Q: How does a helical minibinder grip a surface where greasy side chains lie among charges and exposed backbone? That is the problem posed by this site on ADP-ribose pyrophosphatase from Methanomicrobia.

The target: MNINGENSIQSAYGRRRGTAIINTEKGIIVVAERNSKFLLPGGGTRPHEMQIESAIREVKEELGVYPVEVKFLFRYMAAKVFFMKVVGTPIPHNEISRIGYYNPSCNLEVSNNTKKILDIYYGSYMAP

The starting binder: QEEEEEEEDEEELEARLAELYRLFHEALYRYVRAPRPSPALFRLVLFYARRYERVDDRIAAARQ

The two are predicted to dock like this:
Amino acid sequence: MNINGENSIQSAYGRRRGTAIINTEKGIIVVAERNSKFLLPGGGTRPHEMQIESAIREVKEELGVYPVEVKFLFRYMAAKVFFMKVVGTPIPHNEISRIGYYNPSCNLEVSNNTKKILDIYYGSYMAP
Amino acid sequence: QEEEEEEEDEEELEARLAELYRLFHEALYRYVRAPRPSPALFRLVLFYARRYERVDDRIAAARQ
Repeated sequence: MNINGENSIQSAYGRRRGTAIINTEKGIIVVAERNSKFLLPGGGTRPHEMQIESAIREVKEELGVYPVEVKFLFRYMAAKVFFMKVVGTPIPHNEISRIGYYNPSCNLEVSNNTKKILDIYYGSYMAP
Repeated sequence: QEEEEEEEDEEELEARLAELYRLFHEALYRYVRAPRPSPALFRLVLFYARRYERVDDRIAAARQ
């Protein structure tokens, strides 16, 4: 039985979740499963886990990279969004099959919630 | 005077947040620079991460 499986897909941001905006020279890292729209890295909290902990864990698990800077930015629904800088080369792990690099001029297909989060980030935390 | 007490609590919380942010990032750098993954250093990372988030939550609650 999957603890964070079936019910979380359509309510991913209605649950306690740590979500990462990983800023790199190539853009903001986004991830996707096979044949899915891109999402920000992250996942729901485990029992007794705080949202910052789930964000750190999921970044390591999904991409094999290590955070060296982590800062809370804002809440989005029940999720928390963390700015991150990382070391290591991002490589898809586990369910992740694709990595993309988002900027406002890219044409990557991101989910609606991911787009809203990125719009908040670029509107409030990045100067034009 | 009532606003003064709330402002002092926020200033104390913000100073605590800055200190925890620094300690948290020191732990992150120690973990990454270790010659091999260290469970003890990773526990220290998580120790400061949790406290950083808790203080940040308190600041957010104080500001509403």

A: It has to cover the nonpolar patches while giving polar groups suitable partners. All structures and outcomes here are computed from modelled interfaces, not measured.

Q: Binder F24 rests on target I52, I56 and V70, and binder D56 on target F72. How would F24→W + D56→H fare?

A: Likely far worse than the start, with no reliable pose. Tryptophan may crowd that nonpolar patch, but either swap could be responsible.

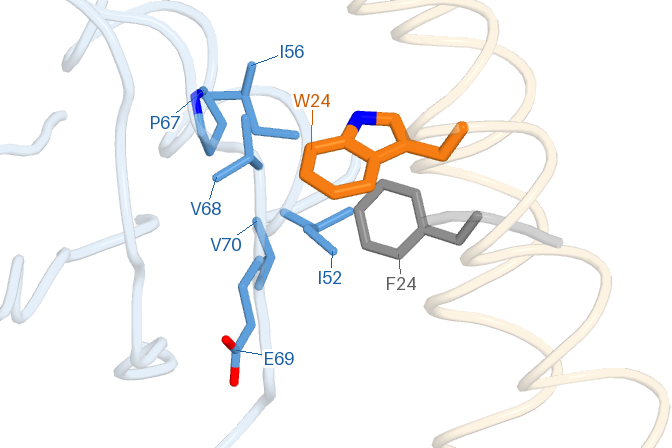
F24→W beside target I52, I56 and V70, with the old side chain gray, the new one orange and target residues blue. The close-ups each come from a single predicted structure, whose polar contacts are dashed; some don't hold up in repeat predictions, and the text doesn't count them.

Q: Binder D9 has no steady target contact. Claim: D9→T binds better. Agree?

A: Disagree; it is predicted to be about equal. Threonine also lies away from the interface.

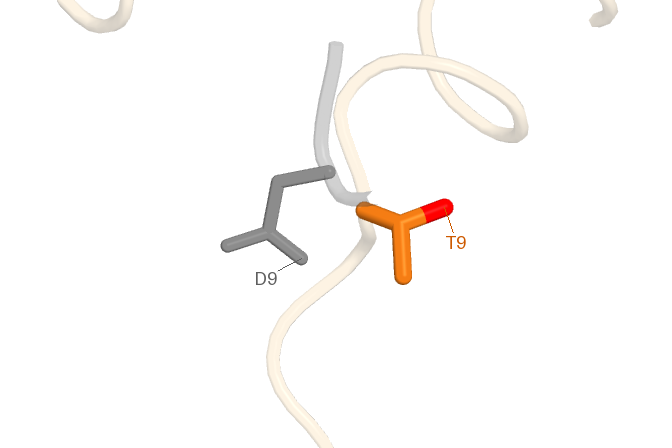
D9→T, with no target residue near enough to draw.

Q: Binder L28 sits against target P67 and V68. Does L28→E improve binding?

A: No, predicted binding declines sharply, and no convincing pose emerges. Burying a carboxylate against nonpolar residues is probably costly.

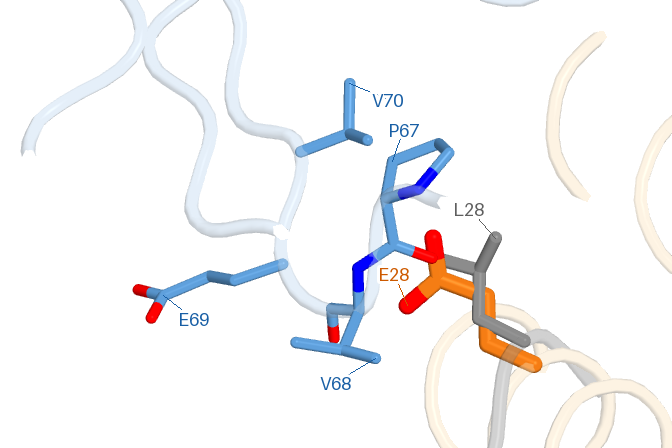
L28→E laid onto the earlier pose, beside target P67, V68, E69 and V70.

Q: Binder H25 touches target E69 and V70, hydrogen-bonding to the V70 backbone. How would H25→Y + L28→A fare?

A: Likely on par with the running best. Tyrosine keeps only target E69, losing the hydrogen bond, and alanine only V68. Binder F24 gains target V68 but loses I52, amid other repacking that may compensate.

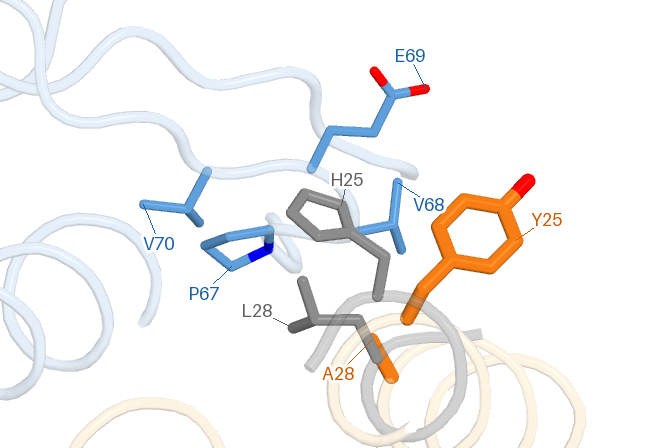
H25→Y + L28→A beside target P67, V68, E69 and V70.

Q: Claim: L28→F, at the same spot on target P67 and V68, binds better. Agree?

A: Disagree; it is predicted to be far worse, without a dependable pose. Phenylalanine is nonpolar too, so size or shape is the likely trouble.

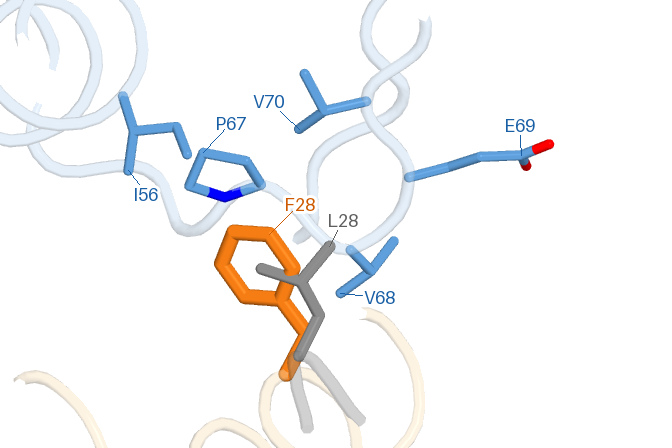
L28→F beside target I56, P67, V68 and V70.

Q: Binder F42 lies against target I56 and K60. Does F42→Y improve binding?

A: Yes, predicted binding improves, and this becomes the running best. Tyrosine keeps only the K60 contact. Its hydroxyl may suit this charged edge, though no new hydrogen bond appears to explain the gain.

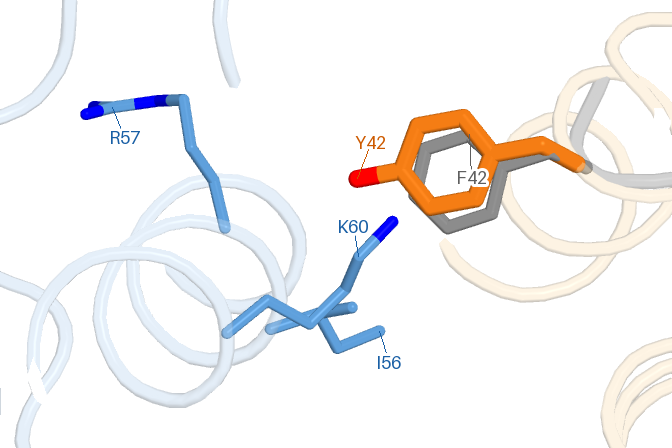
F42→Y beside target I56, R57 and K60.

Q: Binder V45 grazes target I56, while binder L28 covers target P67 and V68. How would L28→R + V45→W fare?

A: Likely far worse, with no credible pose. Both add bulk and arginine adds charge, so their effects cannot be separated.

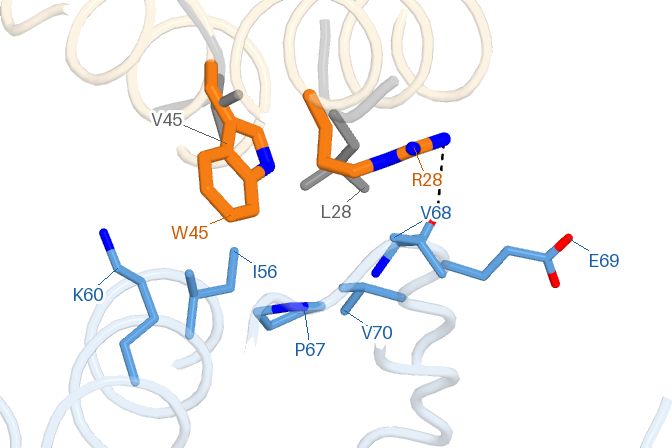
L28→R + V45→W beside target I56, K60, P67 and V68.

Q: Binder V32 contacts target Y66, V68 and V87. Claim: V32→A binds better. Agree?

A: Disagree; the prediction is about equal, so valine stays. Alanine only brushes those residues, but binder L28, Y29 and Y31 pick up contacts that may offset the loss.

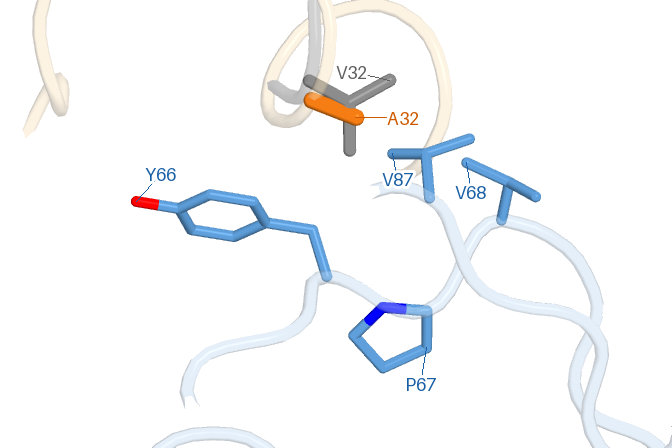
V32→A beside target Y66, V68 and V87.

Q: Binder E53 touches target M50, I52 and K80, hydrogen-bonds to the backbone of Q51 and I52, and forms a salt bridge with K80. Does E53→Y improve binding?

A: No, predicted binding falls steeply, and the pose is uncertain. Tyrosine probably cannot replace a carboxylate that serves both backbone and lysine.

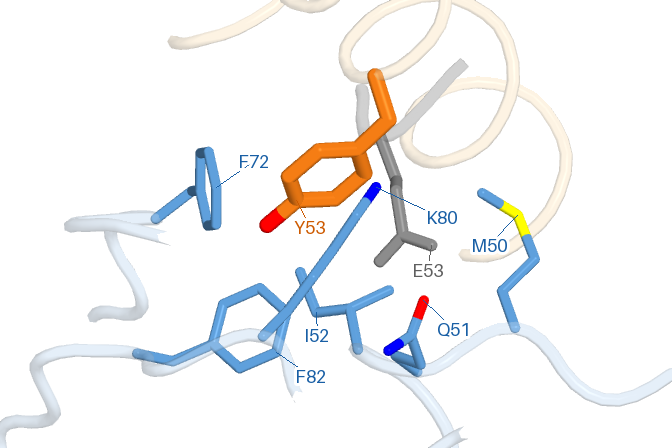
E53→Y beside target M50, Q51, I52 and K80.

Q: Binder L44 makes no lasting target contact. How would L44→R fare?

A: Likely on par. Arginine makes none either, and a new contact between binder Y29 and target V68 brings no evident benefit.

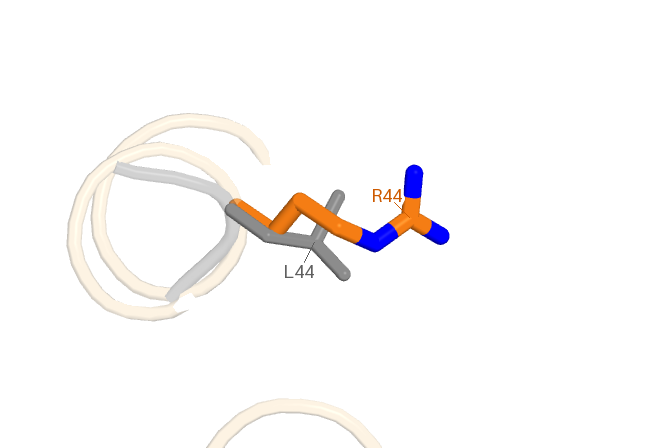
L44→R, with no target residue close enough to show.

Q: Binder Y31 touches target Y66 and hydrogen-bonds to K60; binder D56 touches target F72. Claim: Y31→R + D56→N binds better. Agree?

A: Agree, it is predicted to bind better, and both swaps join F42→Y in the running best. Arginine keeps target Y66 but loses the K60 bond, asparagine keeps F72, and binder L28 gains target E69 and V70. A neutral amide may suit F72, or arginine the aromatic Y66; neither swap is isolated.

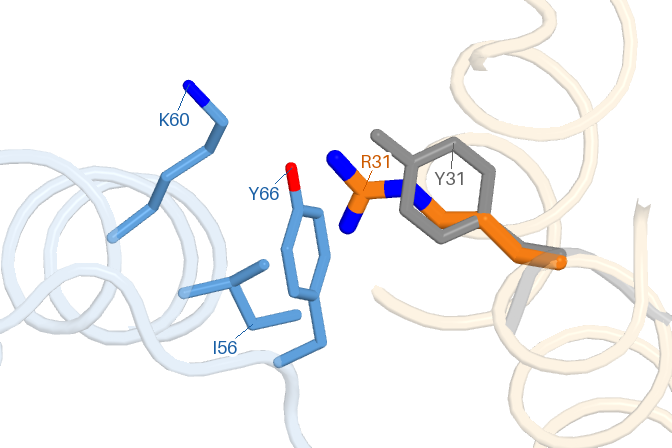
Y31→R beside target I56, K60 and Y66.

Q: Binder F24 covers target I52, I56 and V70, and binder L46 touches target E53. Does F24→M + L46→K improve binding?

A: No, predicted binding drops heavily. Methionine retains only target I52, and lysine meets M50. The pose shifts, making new contacts around target F72, L73 and R75 but breaking binder H25's backbone bond and L28's hold on target P67 and V68. Losing the ring may contribute.

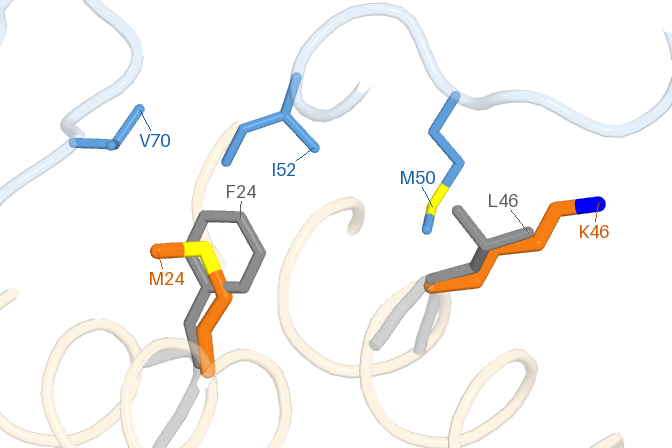
F24→M + L46→K, with the old binder laid onto the new pose, beside target M50, I52 and V70.

Q: Binder A49 rests on target I52. How would A49→Y fare?

A: Likely far worse. Tyrosine adds target M50, but binder F24, R31 and V32 lose target I56, Y66 and V87, respectively. The ring may wedge the surfaces apart.

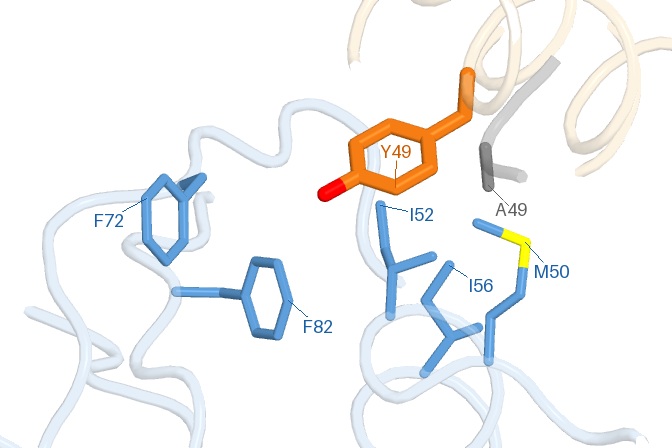
A49→Y beside target M50, I52, I56 and F72.

Q: Binder A49 touches target I52, and binder E53 holds target K80 and the Q51 and I52 backbone. Claim: A49→G + E53→T binds better. Agree?

A: Disagree; the prediction is far worse, with no trustworthy pose. Threonine lacks glutamate's charge and reach, and glycine may loosen the helix; either could matter.

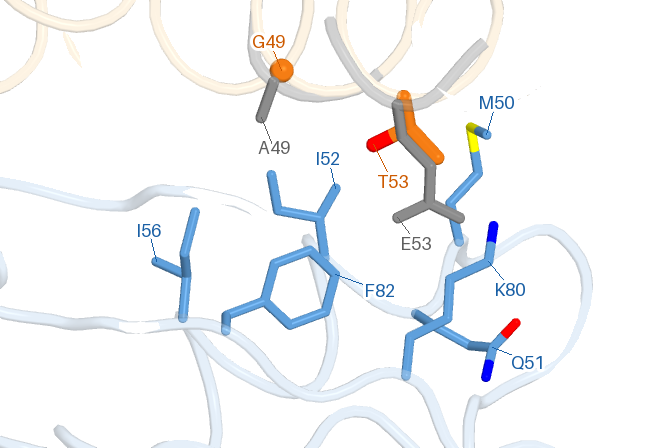
A49→G + E53→T laid onto the earlier pose, beside target Q51, I52 and K80.

Q: Binder R50 and R54 both touch target M50; R50 also hydrogen-bonds to the target's H48 backbone and forms a salt bridge with its E53. Does R50→K + R54→M improve binding?

A: No, predicted binding is on a par. Both keep target M50, and lysine still touches target E53. The two polar links vanish, suggesting they are dispensable here.

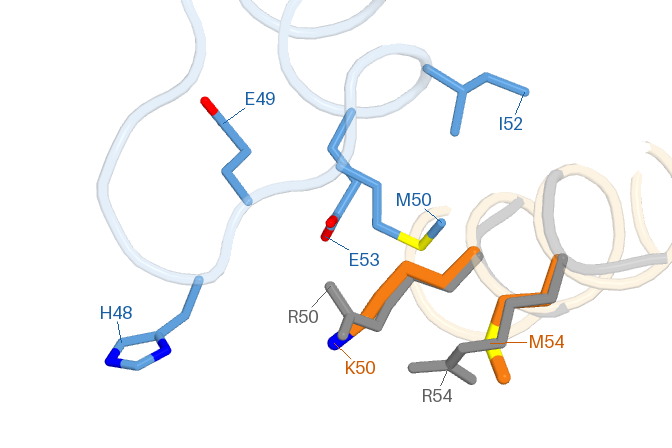
R50→K + R54→M beside target H48, M50 and E53.

Q: Binder V32 still contacts target Y66, V68 and V87. How would V32→A fare now that binder R31 is its neighbor?

A: Likely on par again. Alanine keeps only target Y66, and binder L28 loses target E69. Valine's extra packing seems to add little.

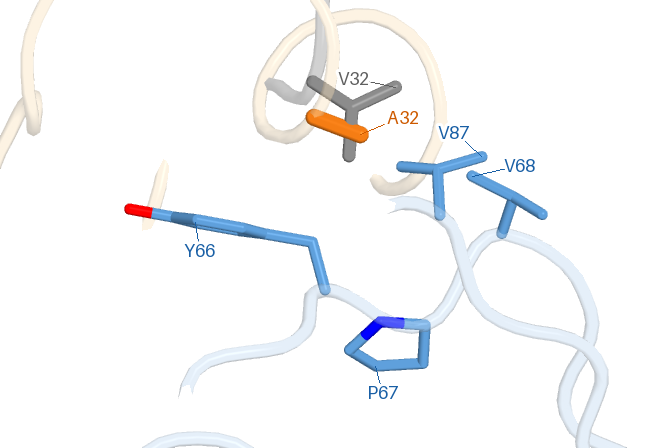
V32→A beside target Y66, P67, V68 and V87.

Q: Binder L28 now spans target P67, V68, E69 and V70. Claim: L28→H binds better. Agree?

A: Disagree; it is predicted to be far worse, with no settled pose. A polar ring probably fits poorly in a snug, nonpolar space.

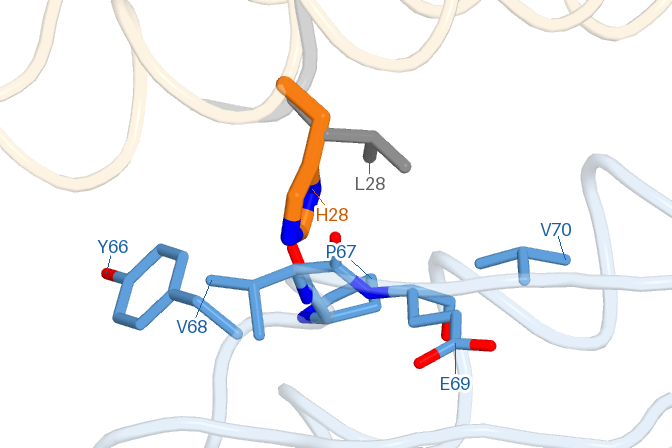
L28→H laid onto the earlier pose, beside target P67, V68, E69 and V70.

Q: Binder Y42 now only skims target I56 and R57, and binder D57 forms a salt bridge with target K80. Does Y42→I + D57→E improve binding?

A: No, predicted binding declines greatly. Isoleucine makes no steady contact, and glutamate merely grazes target M50, R75 and K80. Binder E53 loses its bond to target Q51, and binder L46 leaves target E53. Lengthening the acid may disturb the polar network, though the lost ring could also matter.

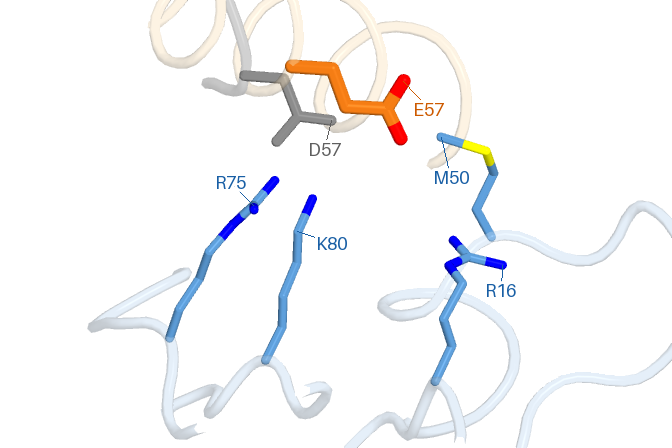
D57→E beside target R16, M50, R75 and K80.

Q: Binder E53 and D57 both pair with target K80, and E53 also grips the target's Q51 and I52 backbone. How would E53→D + D57→Y fare?

A: Likely far worse, with no clear pose. Aspartate may fall short of the backbone, while tyrosine removes the neighboring charge; their shares are unknown.

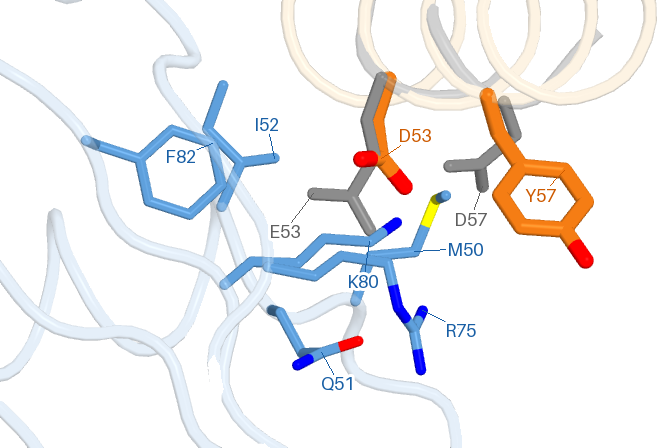
E53→D + D57→Y laid onto the earlier pose, beside target Q51, I52, R75 and K80.

Q: Which design is best overall?

A: The one carrying Y31→R + F42→Y + D56→N, predicted to bind better than the start, with a confidently modelled interface.

Its sequence: QEEEEEEEDEEELEARLAELYRLFHEALYRRVRAPRPSPALYRLVLFYARRYERVNDRIAAARQ

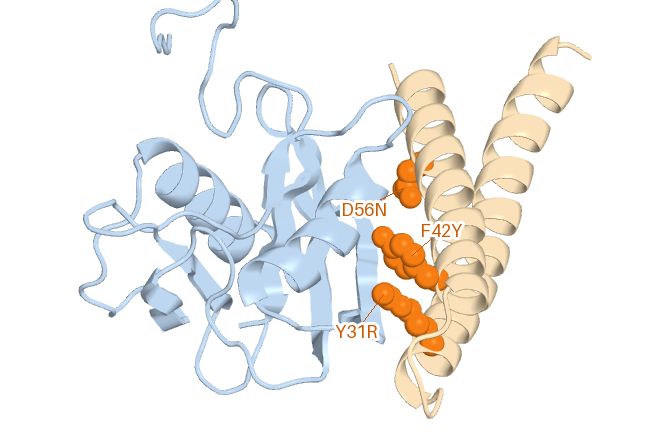
The final complex, with the target pale blue, the binder pale orange and side chains that differ from the start as orange spheres.

Q: What does this target want from a binder?

A: The predictions favor closely fitted nonpolar packing beside an acidic anchor. Binder F24 covers target I52, I56 and V70, binder L28 lies along target P67 to V70, and the small binder A49 meets target I52. Binder E53 links the target's Q51 and I52 backbone to K80, supported by binder D57, although that aspartate only ever changes alongside another residue.

Around this core, the predictions favor binder Y42 and the pair R31 and N56. Binder positions 25, 32, 50 and 54 appear more forgiving, and 9 and 44 lie off the interface. Avoid rings or charges at binder 28, where alanine is tolerated alongside Y25, and avoid bulk at 49. Every variant that replaces binder F24 or E53 is predicted to bind far worse, so keep both.